An aspartate on a helix of the target, the protein with UniProt accession Q9YBD5, lies at the heart of this site. The starting nanobody surrounds it with hydrogen bonds and aromatic rings, while also reaching nearby arginines and prolines.

Target sequence: MEGEGLLVRKIRSGVVIDHIPPGRAFTMLKALGLLPPRGYRWRIAVVINAESSKLGRKDILKIEGYKPRQRDLEVLGIIAPGATFNVIEDYKVVEKVKLKLPEESQGVLRCPNPTCITRKEREKAVSKMVLVSQDPPAYRCVYCGTTVMGDEIHDLISP

Starting nanobody: EVQLVESGGGVVQPGGSLRLSCAASGFTFSEYAMSWVRQAPGKGPEWVSSIYSSGGRTLYADSVKGRFTISRDNSKNTLYLQMNSLRPEDTALYYCAKDFYDWEKFSRSSQGTLVTVSS

This is the structural model for those sequences.
């Protein structure tokens, strides 16, 4: 990432997400809870539409000091399967993960159907969406059968 | 801070039409699905319609399907509800909400816009 090294300072610790399909960087920030107003506590570098020798074009996120949670890999895998998630410690990559669509999402993707049993607080049912297609990506609610596909899936990520 | 300002309500006769607007600020509008919700006098909130962040798909309550059309203009941070063939039971305070889910909370940050359908 030679161009980014000139434009954006290396981070000592945190997360770098590389090989993001163009146009999805802000969707990832939303999913991590880092869009304004909540994101102002973090030093975040966003590179939009960078050149990539492997992909043609990509977005890149650098988030200084961020401690990733286990569900972050699931959330980000829904948004940008195939992107590279790097955990940085002391300026070095200590963990590298290729993001993938999860086979099931429990509690992360919420059903958009307002009449679903998972939308009723009294029922205490946790949402469960199962992957029913890889390409285009599609998830189906196990309770009411509502199916959502493509980029629309991103709107279902619980805040 | 999230701000949602509704407009376009009024008094109309049965069978009439209104177009509601919701101006959004304080968040990245284009990244969120949006919803219209209404509250009739003496009743709890009732979900009316939702639209995905891209504007590509829409959802409607059975009671308004075929008569109401939700839309959005992400370049203007504005959500719309075109209401046709209005009926007296559509009389309510209408308000918009961020995403598919926030309208279910007890706290509402907007005043809404009143629609009254009467002869």
């Amino acid at each position: 990432m030679e161009g980014e090294g000139l434009l954006v300072r290396k981070i000592r610790s945190g997360v770098v997400i590389d090989h993001i399909p163009p146009g999805r960087a802000f969707t990832m920030l939303k999913a991590l809870g880092l869009l304004p107003p909540r994101g102002y506590r973090w030093r975040i570098a966003v590179v939009i539409n960078a050149e990539s020798s492997k992909l043609g074009r990509k977005d890149i996120l650098k988030i200084e000091g961020y401690k990733p949670r286990q569900r972050d890999l699931e959330v980000l895998g829904i948004i940008a399967p195939g992107a590279t998630f790097n955990v940085i410690e002391d300026y070095k990559v200590v963990e590298k993960v290729k993001l993938k669509l999860p086979e099931e999402s429990q509690g992360v993707l919420r059903c958009p159907n307002p009449t679903c049993i998972t939308r009723k607080e009294r029922e205490k049912a946790v949402s469960k969406m199962v992957l029913v297609s890889q390409d285009p990506p599609a998830y189906r609610c196990v309770y009411c059968g509502t199916t959502v596909m493509g980029d629309e899936i991103h709107d279902l990520i619980s805040p | 801070e999230v701000q949602l300002v509704e407009s376009g309500g009024g008094v109309v006769q049965p069978g009439g039409s209104l177009r509601l607007s919701c101006a959004a600020s304080g968040f990245t509008f284009s990244e969120y699905a949006m919803s219209w919700v209404r509250q009739a006098p003496g009743k709890g909130p009732e979900w009316v319609s939702s639209i995905y962040s891209s504007g590509g798909r829409t959802l409607y309550a059975d009671s308004v399907k075929g008569r109401f059309t939700i839309s959005r203009d992400n370049s203007k941070n504005t959500l719309y509800l075109q209401m046709n063939s209005l009926r007296p039971e559509d009389t309510a305070l209408y308000y918009c909400a961020k995403d598919f889910y926030d309208w279910e909370k007890f706290s509402r940050s907007s005043q809404g816009t009143l629609v009254t359908v009467s002869s």

All structures and binding outcomes here are computed, and none has been measured. Numbering runs sequentially along each chain, without an antibody scheme. Every replacement is in the binder, and each variant is compared with the baseline, the best design so far.

## Variant 1

What does T28I+D102K+K105H do, changing the first and third binding loops, CDR1 and CDR3?

Prediction: Binding is expected to stay about the same. Binder Ile28 rests against target Leu35, which threonine only grazed, while positions 102 and 105 have no lasting contact before or after. Elsewhere, backbone hydrogen bonds rearrange and binder Tyr52 leaves target Val148. The starting design remains the baseline.

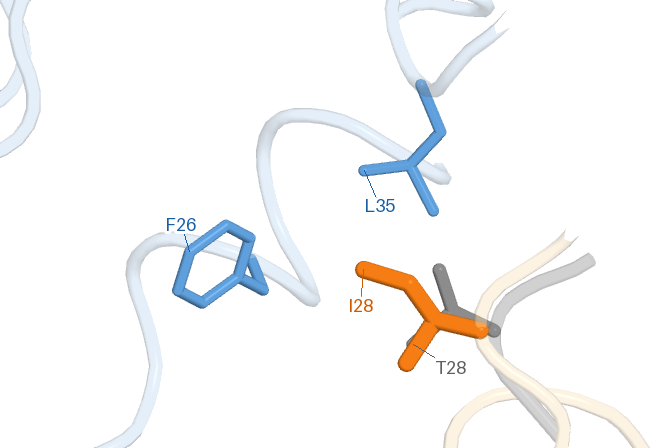
T28I beside target Phe26 and Leu35, with the old side chain gray, the new one orange and target residues blue. The close-ups each come from a single predicted structure, whose polar contacts are dashed; the discussion ignores those that don't recur across predictions.

## Variant 2

How does S53R+L59I, in and beside CDR2, fare?

Prediction: This variant is expected to be a far weaker binder, and it is dropped. In the baseline, binder Ser53 hydrogen-bonds to target Asp155 through both backbone and side chain, and binder Leu59 brushes target Pro112. The variant cannot be placed reliably, so its contacts are unknown. Arginine may be too bulky for the serine's place despite its attractive charge, though neither replacement is tested alone.

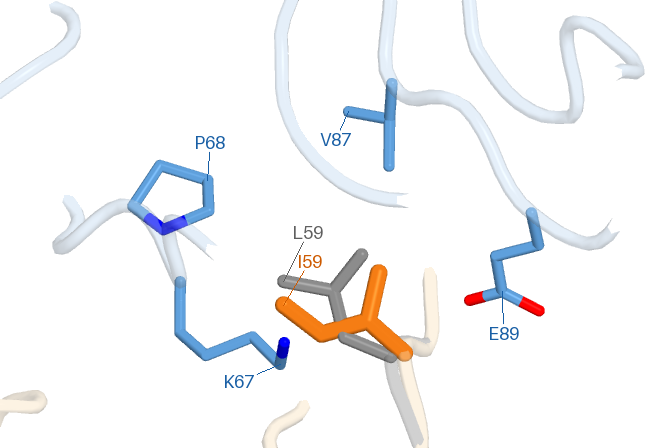
L59I, with the old binder overlaid on the new pose and target Lys67, Pro68, Val87 and Glu89 drawn.

## Variant 3

What follows from F27S+T28W+D102S, which moves an aromatic ring along CDR1 and removes a CDR3 charge?

Prediction: No real change in binding is expected, so the baseline stays. Binder Trp28 lies against target Phe26 and Leu35, and binder Tyr101 gains target Leu156. Binder positions 27 and 102 remain without steady partners. The added contacts do not explain the level result.

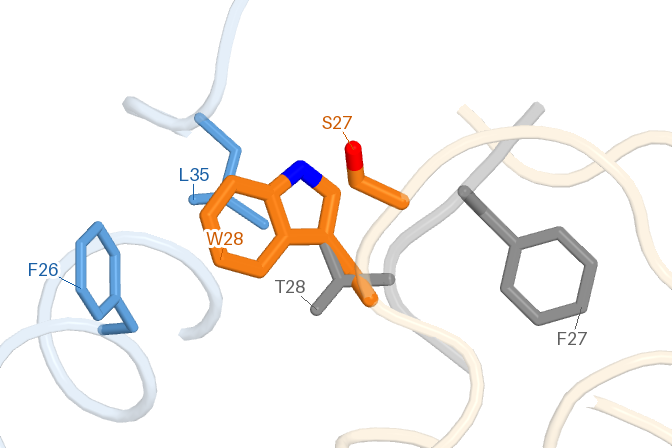
F27S+T28W near target Phe26 and Leu35.

## Variant 4

And T28Y+D102S, with binder Phe27 left in place?

Prediction: A stronger binder is expected, and it becomes the baseline. Where threonine hardly reached target Leu35, binder Tyr28 spreads across target Phe26, Leu35 and Pro36. Binder Ser102 makes no steady contact. Covering that nonpolar patch with a ring is a plausible source of the gain, although the replacements arrive together.

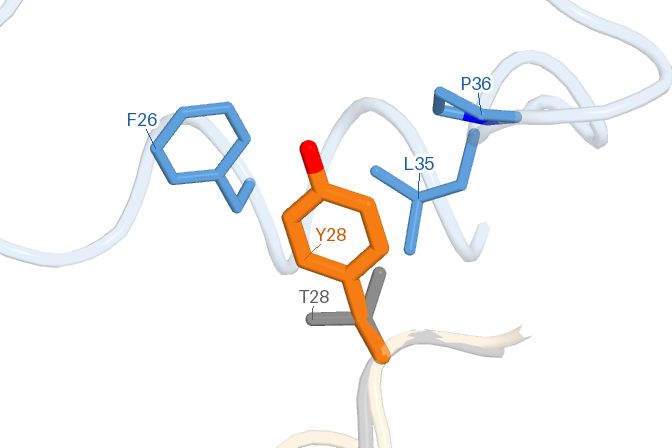
T28Y with target Phe26, Leu35 and Pro36.

## Variant 5

What happens when Y28W+Y32H exchanges both CDR1 tyrosines for other rings?

Prediction: The result is expected to be a weaker binder and is set aside. Binder Trp28 keeps target Phe26 and Leu35 but misses Pro36, while binder His32 still meets target Lys30. Binder Glu31 loses target Phe26, and binder Tyr101 loses its hydrogen bond to the target's Arg110 backbone and its contact with Arg119.

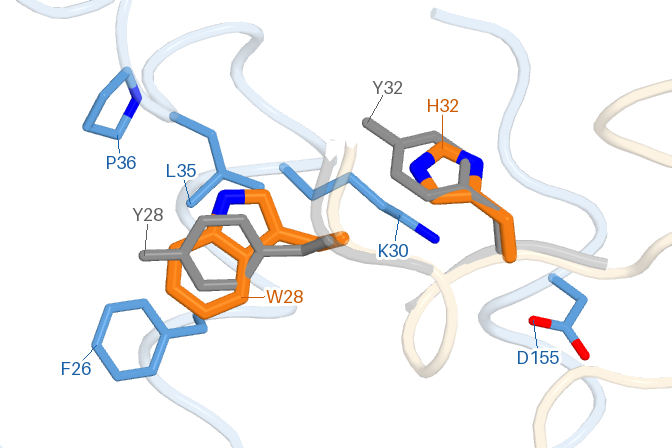
Y28W+Y32H among target Phe26, Lys30, Leu35, Pro36 and Asp155.

## Variant 6

What does Y28W do alone?

Prediction: It is expected to bind about as well as the baseline, which keeps Tyr28. Tryptophan again covers target Phe26 and Leu35 without Pro36. This points to Y32H as the liability in variant 5, perhaps because the smaller ring covers target Lys30 less well. It also hints that F27S held variant 3 back.

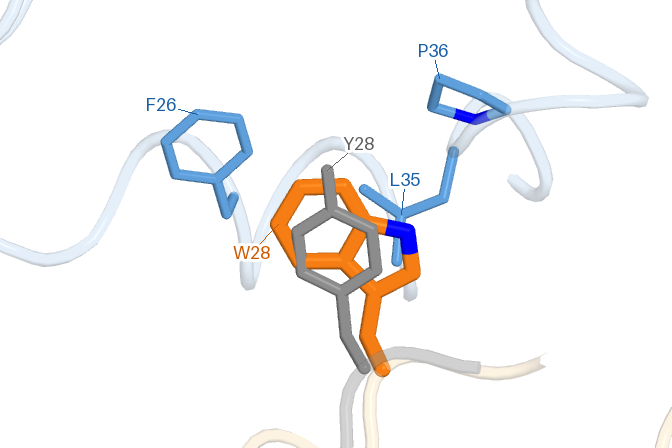
Y28W beside target Phe26, Leu35 and Pro36.

## Variant 7

Does Y28W+W103H, which also shrinks a CDR3 ring, shift the balance?

Prediction: Expected binding is much the same, and the baseline stands. Binder Trp28 now spans the nonpolar patch and hydrogen-bonds to the backbone of target Pro36. Binder position 103 gives up a glancing contact with target Arg119. Binder Asp99 gains a salt bridge to target Arg110, but binder Ala33 and Phe100 lose contacts, possibly offsetting the gains.

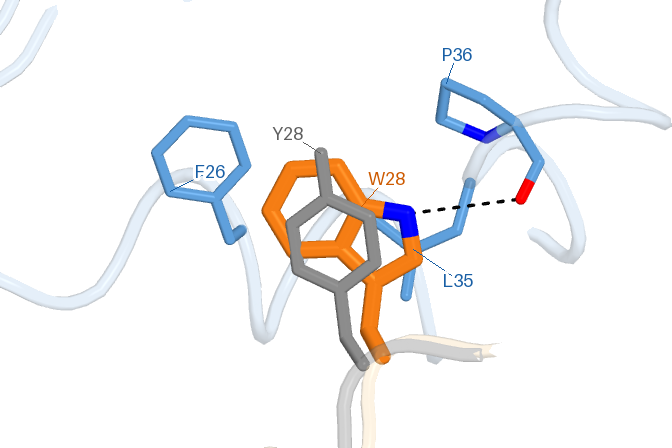
Y28W in this variant, with target Phe26, Leu35 and Pro36.

## Variant 8

What if that CDR3 ring goes altogether, in Y28W+W103Q?

Prediction: Neither a stronger nor a weaker binder is expected, so nothing carries forward. Binder Trp28 covers the same patch as tyrosine, and binder Gln103 skims target Glu121. The salt bridge from binder Asp99 to target Arg110 reappears, while binder Tyr101 lets go of that arginine. The large ring at binder position 103 seems dispensable.

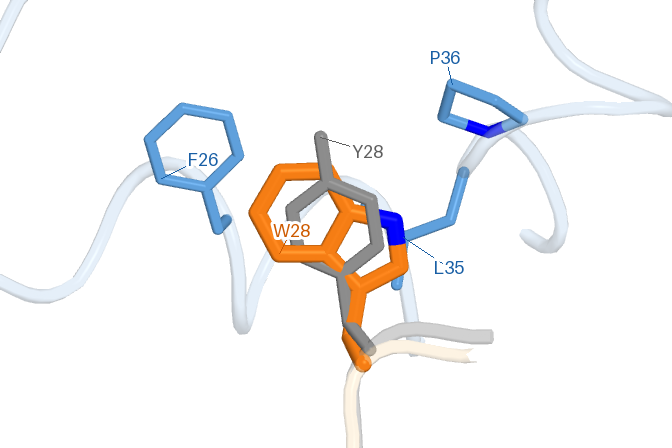
The Y28W replacement and target Phe26, Leu35 and Pro36.

## Variant 9

Where does Y28W+S30Y+F106H+S107D lead, altering CDR1 and the far end of CDR3?

Prediction: This combination is expected to be a stronger binder, and all four replacements enter the baseline. Binder Trp28 covers the patch and hydrogen-bonds to the backbone of target Pro36, but it did so in variant 7 without a gain. Binder Tyr30 only grazes target Phe26, and binder positions 106 and 107 have no steady partner before or after. The contacts leave the improvement unexplained.

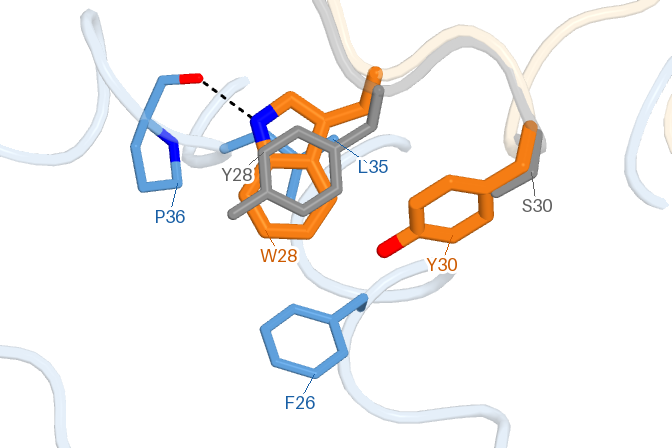
Y28W+S30Y near target Phe26, Leu35 and Pro36.

## Variant 10

What comes of Y30N+G55S, placing small polar side chains in CDR1 and CDR2?

Prediction: Binding is expected to be roughly unchanged, and the baseline is retained. Binder Asn30 loses the faint contact with target Phe26. Unlike glycine, binder Ser55 touches and hydrogen-bonds to target Glu152. Binder Ala33 and His106 gain hydrogen bonds to target Asp155 and Glu121, respectively. New hydrogen bonds may bring little when they replace bonds to water.

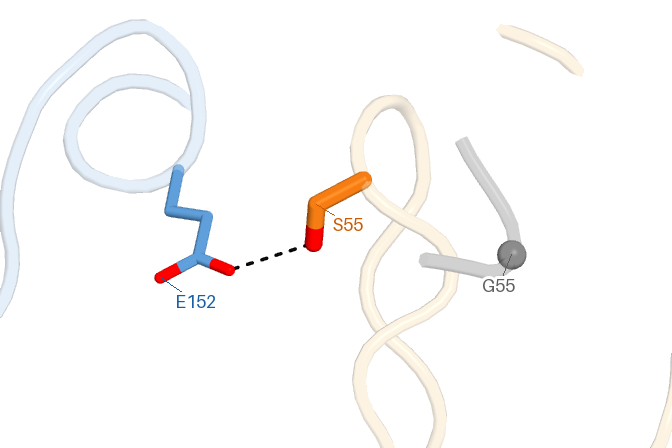
G55S beside target Glu152, with the old binder overlaid on the new pose.

## Variant 11

How about Y30S+G55S+L59M+R108W, with replacements in or near all three loops?

Prediction: A stronger binder is expected, and this becomes the baseline. Binder Ser55 again bonds to target Glu152, and binder Met59 settles against target Pro112, which leucine scarcely reached. Binder Ala33 adds a backbone hydrogen bond to target Asp155, while binder Arg57 trades packing against target Glu152 for a bond to the target's Thr147 backbone. Binder Ser30 and Trp108 have no steady contacts. Since G55S brought no gain in variant 10, flexible methionine fitting against proline is an attractive explanation, but it is not isolated.

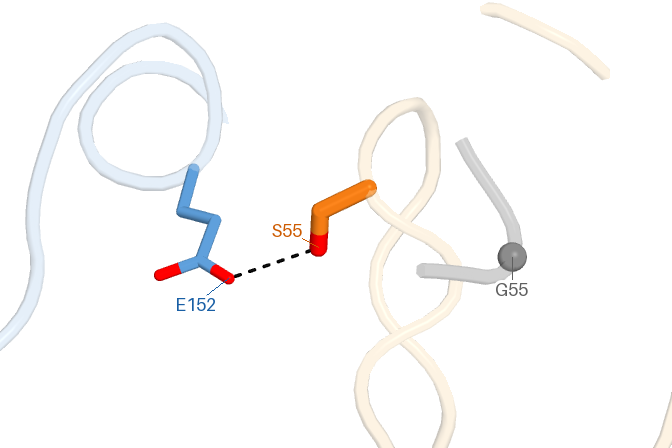
G55S and target Glu152, with the previous binder superimposed on this variant's pose.

## Variant 12

Within CDR3, what is the effect of K105R+W108L?

Prediction: The variant is expected to be a comparable binder and is not adopted. In this baseline, binder Lys105 forms a salt bridge with target Glu121, whereas arginine merely brushes target Pro159. Binder position 108 stays out of steady contact. Neither that bridge nor the tryptophan appears essential.

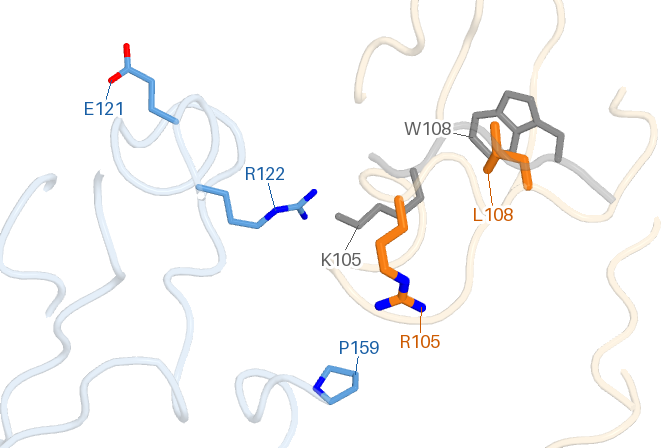
K105R+W108L with target Glu121, Arg122 and Pro159.

## Variant 13

And K98R+W108K, at the two ends of CDR3?

Prediction: A far weaker binder is expected, so the baseline holds. Neither position steadily contacts the target before or after, which suggests an indirect effect. Binder Met59 slides from target Pro112 to Pro114, and binder Ala33 and Arg57 lose their hydrogen bonds to target Asp155 and Thr147. Earlier baselines carried a positive charge at position 108, so binder Arg98 may be disturbing the loop's base, but this is uncertain.

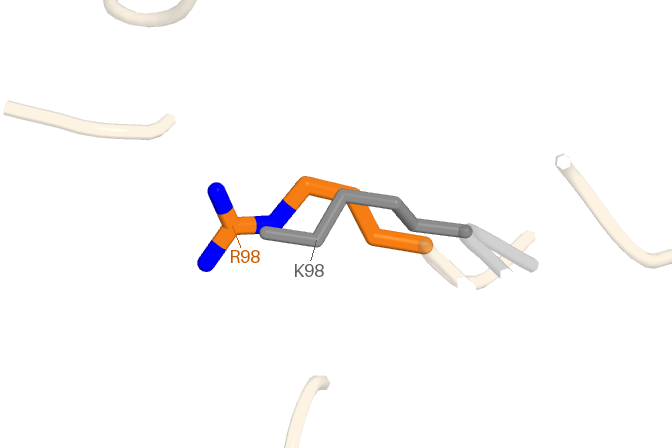
K98R, with no target residue near enough to draw.

## Variant 14

What happens when Y101E+E104Y swaps a ring and an acid in CDR3?

Prediction: The swap is expected to give a weaker binder and is not kept. Binder Tyr101 lay against target Arg110, Arg119 and Leu156 and bonded to the Arg110 backbone. Glutamate there forms a salt bridge with target Arg110 and touches Pro159. Binder Glu104 bridged both arginines, whereas tyrosine hydrogen-bonds to the backbone of target Pro114. Both positions thus abandon target Arg119, and binder Met59 loses target Pro112. New bonds from binder Ser54 and Asp99 apparently do not compensate.

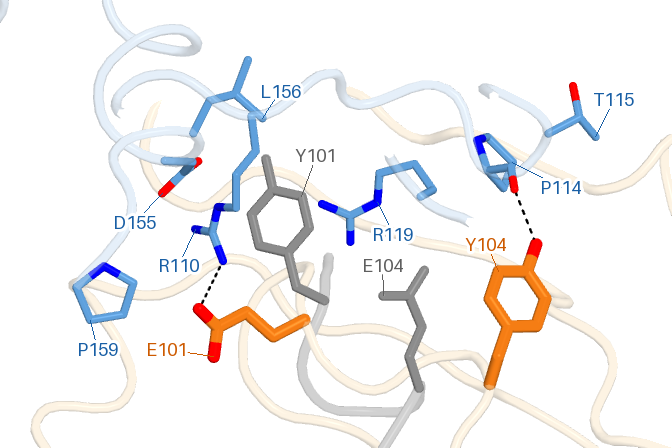
Y101E+E104Y among target Arg110, Pro114, Thr115, Arg119, Asp155, Leu156 and Pro159.

## What does this target want?

The best design is variant 11, which is expected to be a far stronger binder than the start and differs from it by T28W+G55S+L59M+D102S+F106H+S107D+R108W. Its modelled interface is confident.

Final nanobody: EVQLVESGGGVVQPGGSLRLSCAASGFWFSEYAMSWVRQAPGKGPEWVSSIYSSSGRTMYADSVKGRFTISRDNSKNTLYLQMNSLRPEDTALYYCAKDFYSWEKHDWSSQGTLVTVSS

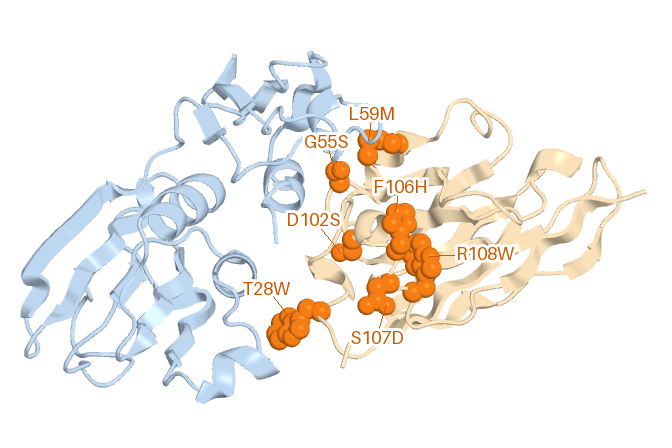
The final complex, with the target pale blue, the binder pale orange and side chains that differ from the start as orange spheres.

The predictions favor a binder that matches each part of a mixed surface. The target's nonpolar Phe26 and Leu35 suit a large ring at binder position 28, either tyrosine or tryptophan, while target Lys30 suits binder Tyr32. The target's acidic Glu152 and Asp155 are met by small hydrogen-bonding residues, binder Ser53 and Ser55, supported by binder Ala33, Tyr52 and positively charged Arg57. Target Pro112 and Pro114 take nonpolar cover from binder Trp47, Met59 and Phe100. Target Arg110 and Arg119 favor a ring at binder position 101 and an acid at 104, in that order.

The predictions argue against histidine at binder position 32 and, with less certainty because they came in pairs, against S53R+L59I and K98R+W108K as individual replacements. Binder positions 103 and 105 appear more forgiving, but a lack of direct contact does not make a position safe to change.